Variants of a minibinder against a type I restriction-modification specificity protein

The target is a type I restriction-modification DNA specificity domain-containing protein from Mycoplasmatota, or possibly one domain of it. Its site is a largely hydrophobic helical surface adjoining a loop of aromatic and charged residues.

Target sequence: MFQVGRGYVVPKKHISNNKFGEYIYPIYSSQTINNGLLGYYNNFLNSNSITWTTDGANAGTVYYRKGRFYATNVCGILSRKHFIPNLYLALSLSKVAYKHVTKVGNPKLMNNVMSSIELRITSSIDQQTKISSLFSNLDSLITLHQRGYKWRENKWKKTIYCYTNIFKIE

Starting binder, with 72 residues in two helices: SMLDEVLRRADELFVMARELFAAERDFERLEREDPDRERVRRAERRAQRMSREFERRFAALIRELMAWFLAQ

This is the structural model for those sequences.
């Protein structure tokens, strides 16, 4: 189980589109374009934690956020309590979170609902670490391959599309 | 275990990716600089073969991992 929280309201004028000076921390919100990256902020709120979109058409979208980051009030945060947040746990939550989104009016996945979601997971930290490393390594391989290649096959493109769409990997 | 086997295959793919990147840079350099057109063609064919094999192995690994993880 995790500590459950949210980010804070942040006026757009306080957010930079690009990294510069002190504005080096990604800030996440409820949109899913660019994997939820809204811009850069001059402070951080959490590190190495799970986020989810609490409101909007894509409410219930779950990400693992490596490094220090900030979040808006429509971005939920799952931080360390009994479990250390990792990519395995974020992907496991992604498998089920959409089922718990309230769809009357503006779609929502509120803190109390998120905290009640049951996961079928290994309690083995070793296995969680291995699975997290595996998915992280695959993301790295996709990025490296995309930078270097002139000869992409259609079957490859379809496979990568399916993978990134199911797992919502940056 | 299956997880250990998949991890080992991922490590092998990292080695292949680095080798492929180097082969692509070698072809690009030879294409620009080397007057021996057959050497340039051999470098191109080598990089193409490596790319196809990398993509085949990586796609297979991804499919196996997705199937396993979603079945949990």
């Amino acid at each position: 189980m995790f500590q459950v929280g949210r980010g804070y309201v942040v006026p757009k004028k306080h957010i930079s589109n690009n990294k510069f000076g002190e504005y080096i921390y990604p800030i996440y919100s409820s949109q899913t374009i660019n994997n939820g990256l809204l811009g850069y902020y001059n402070n951080f709120l959490n590190s190495n934690s799970i986020t989810w979109t609490t409101d909007g058409a894509n409410a219930g979208t779950v990400y693992y956020r490596k490094g220090r980051f900030y979040a808006t009030n429509v971005c939920g945060i799952l931080s360390r309590k009994h479990f250390i947040p990792n990519l395995y746990l974020a992907l496991s939550l992604s498998k089920v979170a959409y089922k718990h989104v309230t769809k009357v009016g503006n779609p929502k996945l509120m803190n109390n609902v998120m905290s009640s979601i049951e996961l079928r997971i290994t309690s083995s930290i070793d296995q969680q670490t291995k699975i997290s490393s595996l998915f992280s390594n695959l993301d790295s391989l996709i990025t490296l391959h995309q930078r270097g290649y002139k000869w992409r096959e259609n079957k490859w493109k379809k496979t990568i599309y399916c993978y990134t769409n199911i797992f919502k990997i940056e | 275990s299956m997880l250990d086997e998949v991890l080992r295959r991922a490590d092998e793919l990292f080695v292949m990716a680095r080798e492929l990147f180097a082969a692509e840079r070698d072809f690009e350099r030879l294409e620009r600089e080397d007057p021996d057109r057959e050497r340039v063609r051999r470098a191109e064919r080598r990089a193409q073969r490596m790319s196809r094999e990398f993509e085949r192995r990586f796609a297979a690994l991804i499919r196996e991992l997705m199937a396993w993880f979603l079945a949990q």

All structures and binding outcomes here are computational predictions, and none is measured in an assay. Each round edits the running best, which is initially the starting binder.

Round 1. Arg63Val replaces an arginine in the binder's second helix that only grazes target Thr159. Our calculations indicate that the edit is neutral toward complex formation, and it is not kept. Valine grazes the same threonine, suggesting that neither side chain contributes much.

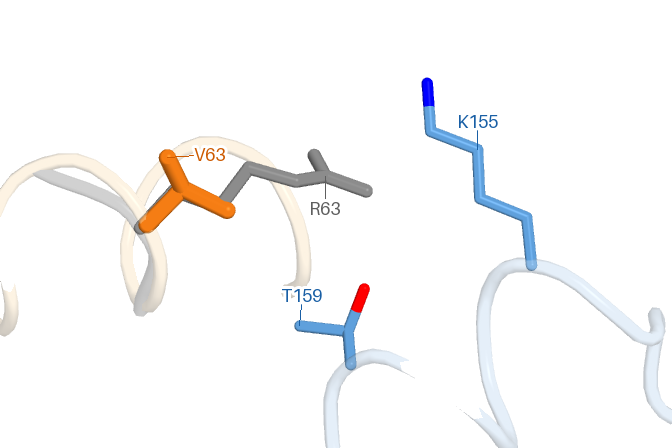
Arg63Val beside target Lys155 and Thr159, with the old side chain gray, the new one orange and target residues blue. These views use one predicted model apiece and draw its polar contacts as dashes; the description keeps to bonds found in a majority of the models.

Round 2. Ala47Glu puts a charge on the second helix where alanine rests against target Trp151. The variant is expected to bind more weakly than the running best and is dropped. Glutamate forms a salt bridge with target Arg152 in place of the tryptophan contact, apparently a poor exchange. Distant contacts with target Lys130 and Leu134 also disappear.

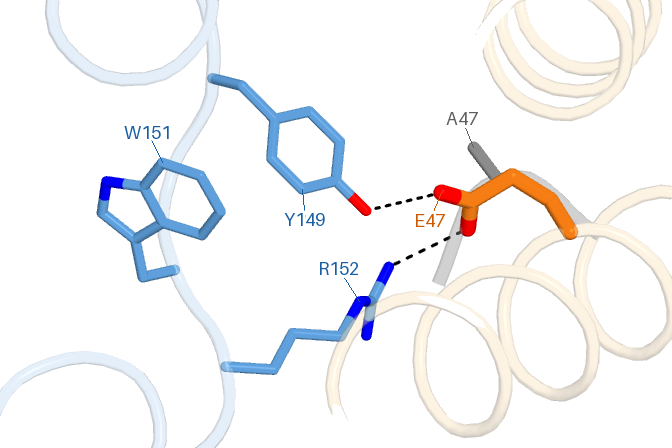
Ala47Glu with target Tyr149, Trp151 and Arg152.

Round 3. Phe58Leu shrinks a second-helix residue lying among target Leu138, Leu141, Ile142, Trp156 and Ile160. Predicted binding improves, and the variant becomes the running best. Leucine retains Leu141, Ile142 and Trp156, while binder Phe14, Leu61 and Ile62 gain contacts with target Leu144, Leu138 and Ile142, respectively. The smaller side chain may let its neighbours settle closer.

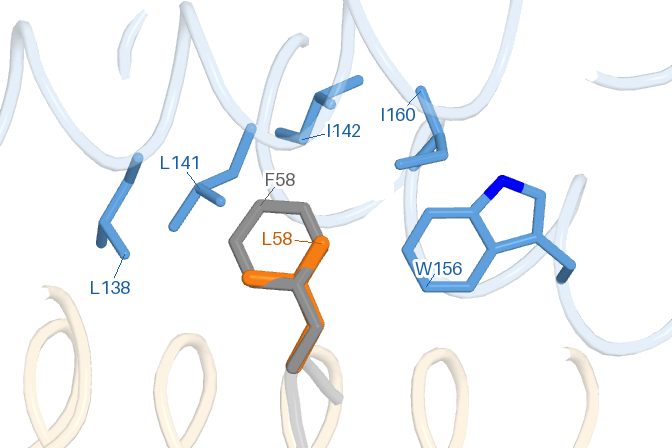
Phe58Leu among target Leu138, Leu141, Ile142, Trp156 and Ile160.

Round 4. Asp4Gln removes the charge from a first-helix residue that forms a salt bridge with target Lys130. The prediction is reduced binding, so aspartate stays. Glutamine finds no lasting partner, and binder Leu7 also loses Lys130. Although some contacts form elsewhere, the charge pair probably helps secure this end of the helix.

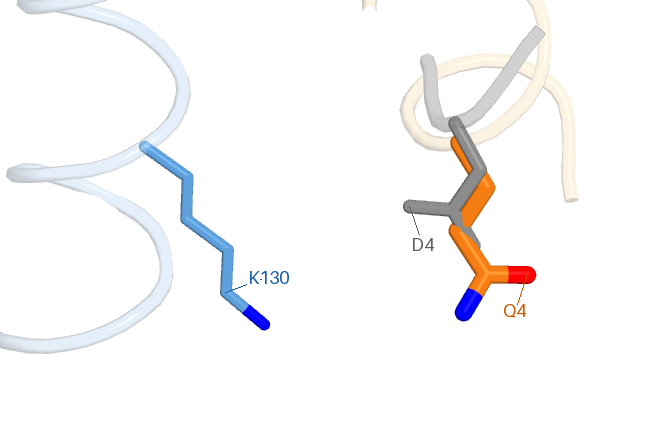
Asp4Gln beside target Lys130.

Round 5. Ile62Met alters a second-helix residue in contact with target Ile142 and Tyr163. Against the running best, computed binding is worse, and the edit is discarded. Methionine keeps both partners and adds target Leu138, while binder Phe14 loses target Leu144. The stiffer, branched isoleucine may support the surrounding packing better.

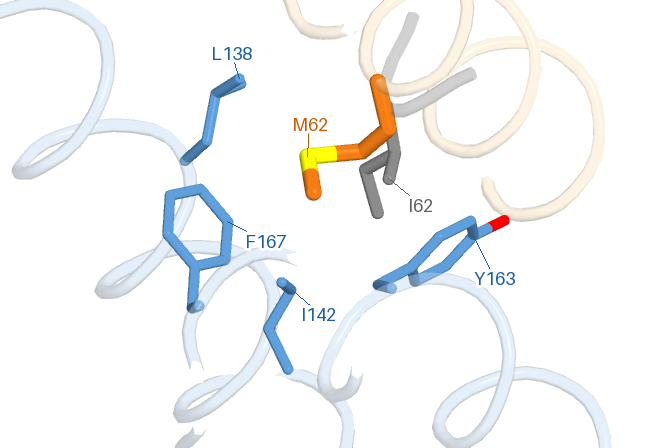
Ile62Met with target Leu138, Ile142, Tyr163 and Phe167.

Round 6. Leu65Tyr enlarges a second-helix residue nestled against target Leu134, Phe135 and Leu138. Our calculations indicate that the edit disfavors complex formation, and it is not kept. Tyrosine touches the same residues, but binder Trp68 loses target Ile131, and binder Leu58 trades target Ile142 and Trp156 for Ile160. The bulky ring plausibly disturbs the fit nearby.

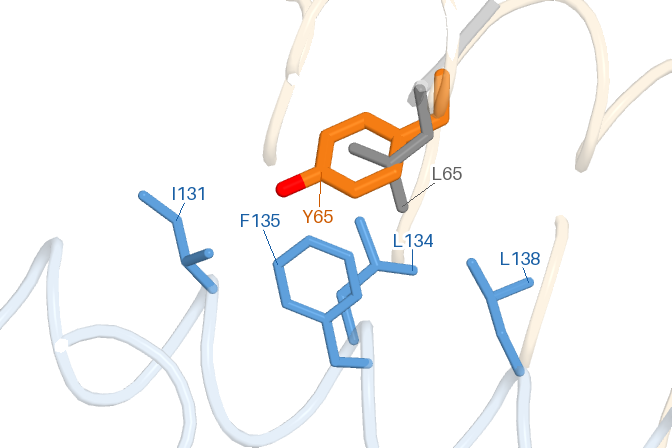
Leu65Tyr with target Ile131, Leu134, Phe135 and Leu138.

Round 7. Phe14Leu removes a first-helix ring spanning target Asn137, Ser140, Leu141 and Leu144. The variant is expected to show weaker binding than the running best, so phenylalanine stays. Leucine reaches only Leu141, suggesting that this stretch needs the broad face of the ring.

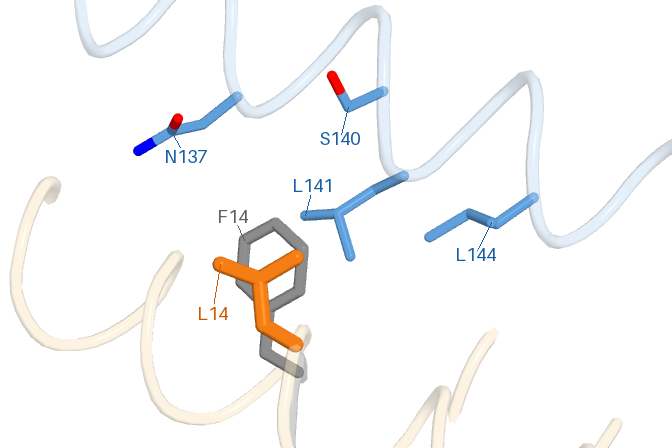
Phe14Leu with target Asn137, Ser140, Leu141 and Leu144.

Round 8. Ser51Asn lengthens a polar second-helix residue that just brushes target His145. Modelled binding improves, and the edit joins Phe58Leu in the running best. Asparagine forms a hydrogen bond with His145, probably because its amide reaches farther than the serine hydroxyl.

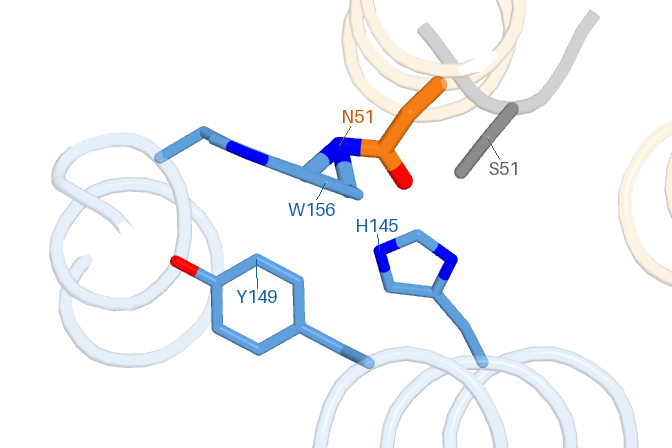
Ser51Asn with target His145, Tyr149 and Trp156.

Round 9. Ala17Arg/Leu65Ser changes both helices. In the running best, Ala17 on the first has no persistent target contact, while Leu65 meets target Leu134, Phe135 and Leu138. The prediction is enhanced binding, and both edits are carried forward. Arg17 lies against target His145 and hydrogen-bonds to it, despite the nearby positive charge of target Arg152. Binder Asn51 gives up its bond to that histidine and meets target Trp151, and Ser65 retains only Phe135. The arginine contacts may outweigh the lost packing, but neither edit is tested alone.

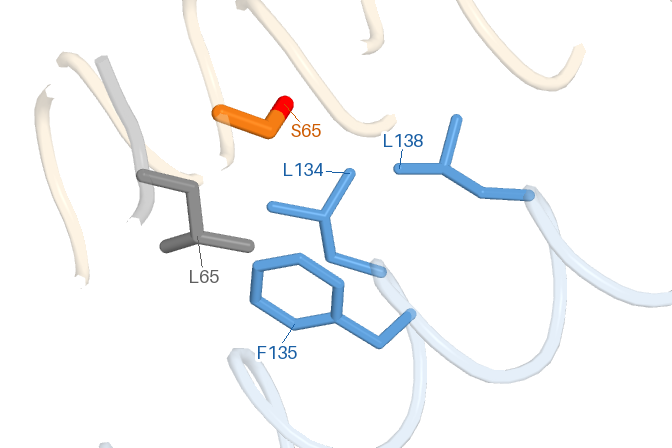
Leu65Ser, one of the paired edits, with target Leu134, Phe135 and Leu138.

Round 10. Val6Leu/Glu38Gly alters a first-helix valine touching target Leu134 and a second-helix glutamate without a stable target partner. Against the running best, computed binding is equivalent, and neither edit is kept. Leu6 still touches Leu134 and Gly38 gains no partner, which may explain why little changes.

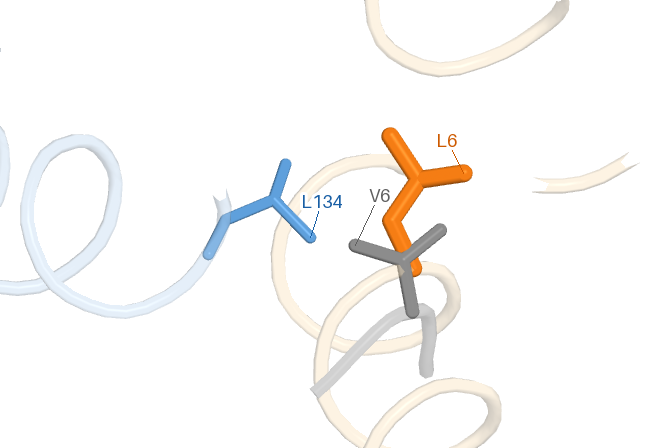
Val6Leu, one of the paired edits, beside target Leu134.

Round 11. Leu20Ala trims a first-helix residue in marginal contact with target His145. Our calculations indicate a neutral effect on complex formation, and the running best stands. Alanine has no lasting target contact, and packing elsewhere shows both gains and losses, so the leucine appears dispensable.

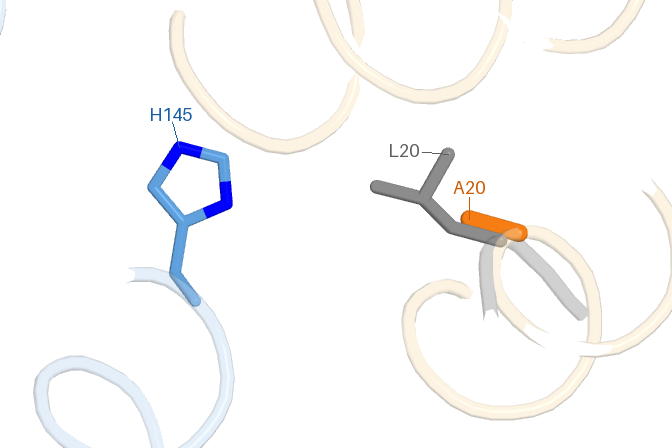
Leu20Ala beside target His145.

Round 12. Phe27Met replaces a first-helix ring lying against Tyr149 and Trp151 of the target loop. The variant is expected to bind on par with the running best and is not adopted. Methionine keeps both contacts, suggesting that a flexible hydrophobic chain serves as well as a ring here.

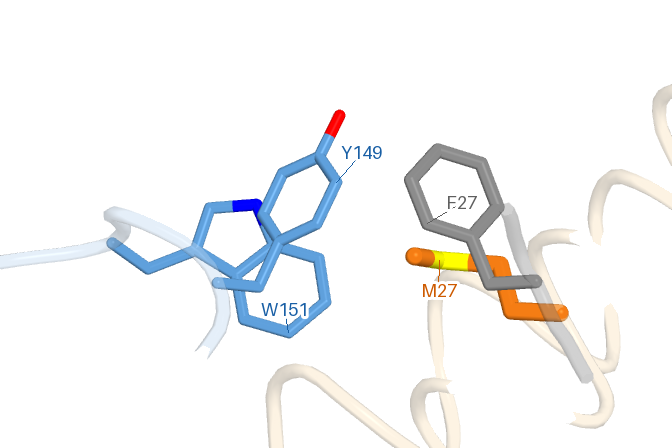
Phe27Met with target Tyr149 and Trp151.

Round 13. Glu55Arg reverses a charge on the second helix. The glutamate touches target His145, Arg152 and Trp156, forms a salt bridge with Arg152, and hydrogen-bonds to His145 and the backbone of target Glu153. Predicted binding remains comparable, and glutamate stays. Arginine preserves only the His145 and Trp156 interactions, including the hydrogen bond. These may matter most, though the contacts do not fully explain why losing the salt bridge costs so little.

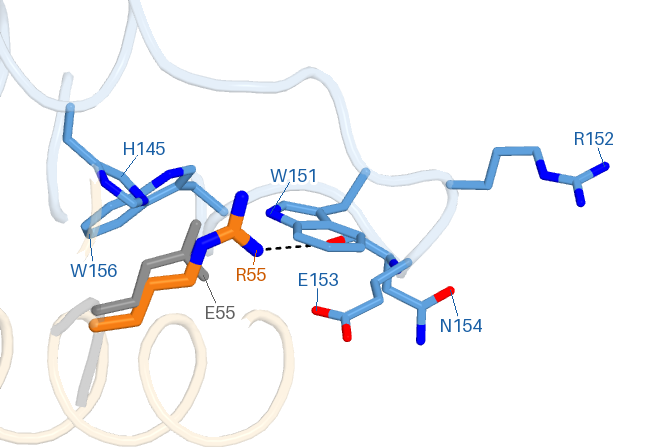
Glu55Arg with target His145, Trp151, Arg152, Glu153, Asn154 and Trp156.

Round 14. Glu28Asp shortens a first-helix residue that leans on target Tyr149. The prediction is essentially unchanged binding, and the edit is set aside. Aspartate instead forms a salt bridge with target Lys150, perhaps an even trade at the edge of the site.

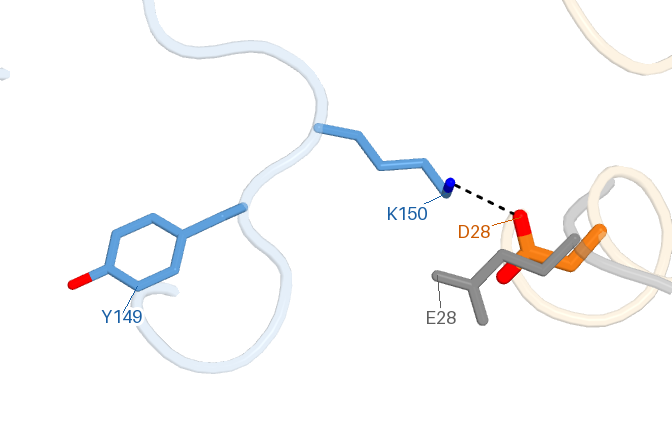
Glu28Asp with target Tyr149 and Lys150.

Round 15. Val6Tyr places a ring where the binder's valine meets target Leu134. Against the running best, computed binding is about equal, so valine stays. Tyrosine has the same partner as valine and leucine, suggesting room for a larger side chain but little to gain from one.

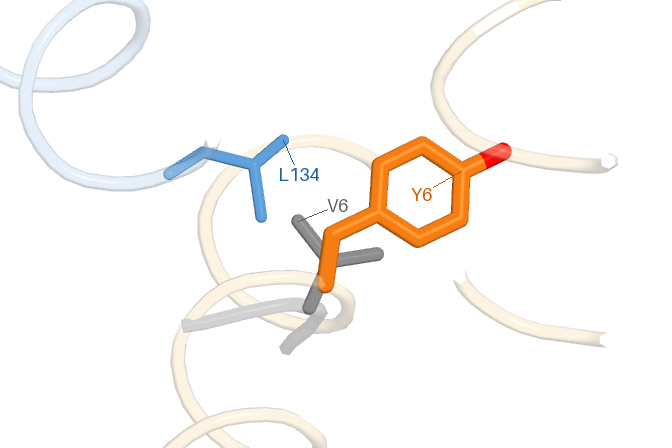
Val6Tyr beside target Leu134.

The best design overall is that of round 9, Ala17Arg/Ser51Asn/Phe58Leu/Leu65Ser relative to the start. It is predicted to bind far better than the starting binder, and its interface is modelled with confidence.

Final sequence: SMLDEVLRRADELFVMRRELFAAERDFERLEREDPDRERVRRAERRAQRMNREFERRLAALIRESMAWFLAQ

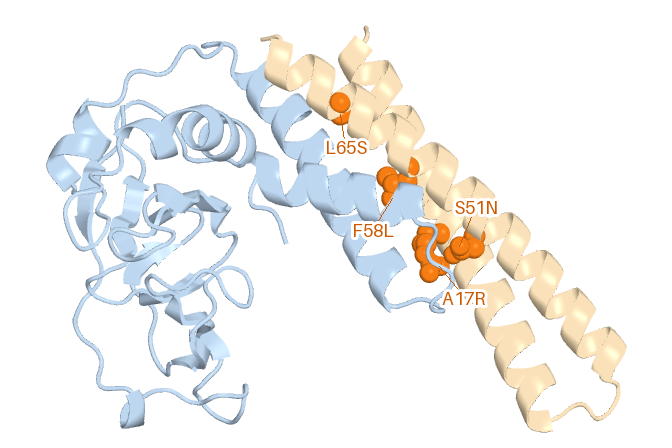
The final complex, with the target pale blue, the binder pale orange and side chains that differ from the start as orange spheres.

Against this target, the predictions favor closely fitted hydrophobic side chains along the helical surface. These are an aromatic ring at binder position 14 across target Asn137 to Leu144, leucine rather than phenylalanine at 58 against target Leu141 and Trp156, and isoleucine rather than methionine at 62 against target Ile142 and Tyr163. Binder Phe54, Met66, Trp68, Phe69 and Leu70 extend this packing but are untested.

Among polar residues, the predictions favor aspartate at binder position 4 opposite target Lys130, and asparagine at 51 near target His145 and the loop. Arginine at 17, which bonds to that histidine, is favored in combination with serine at 65. Binder positions 6, 20, 27, 28, 38, 55 and 63 tolerate the substitutions tried. The predictions argue against removing the charge at 4 or the ring at 14, putting bulky tyrosine at 65, and placing glutamate at 47, where a small alanine fits against target Trp151.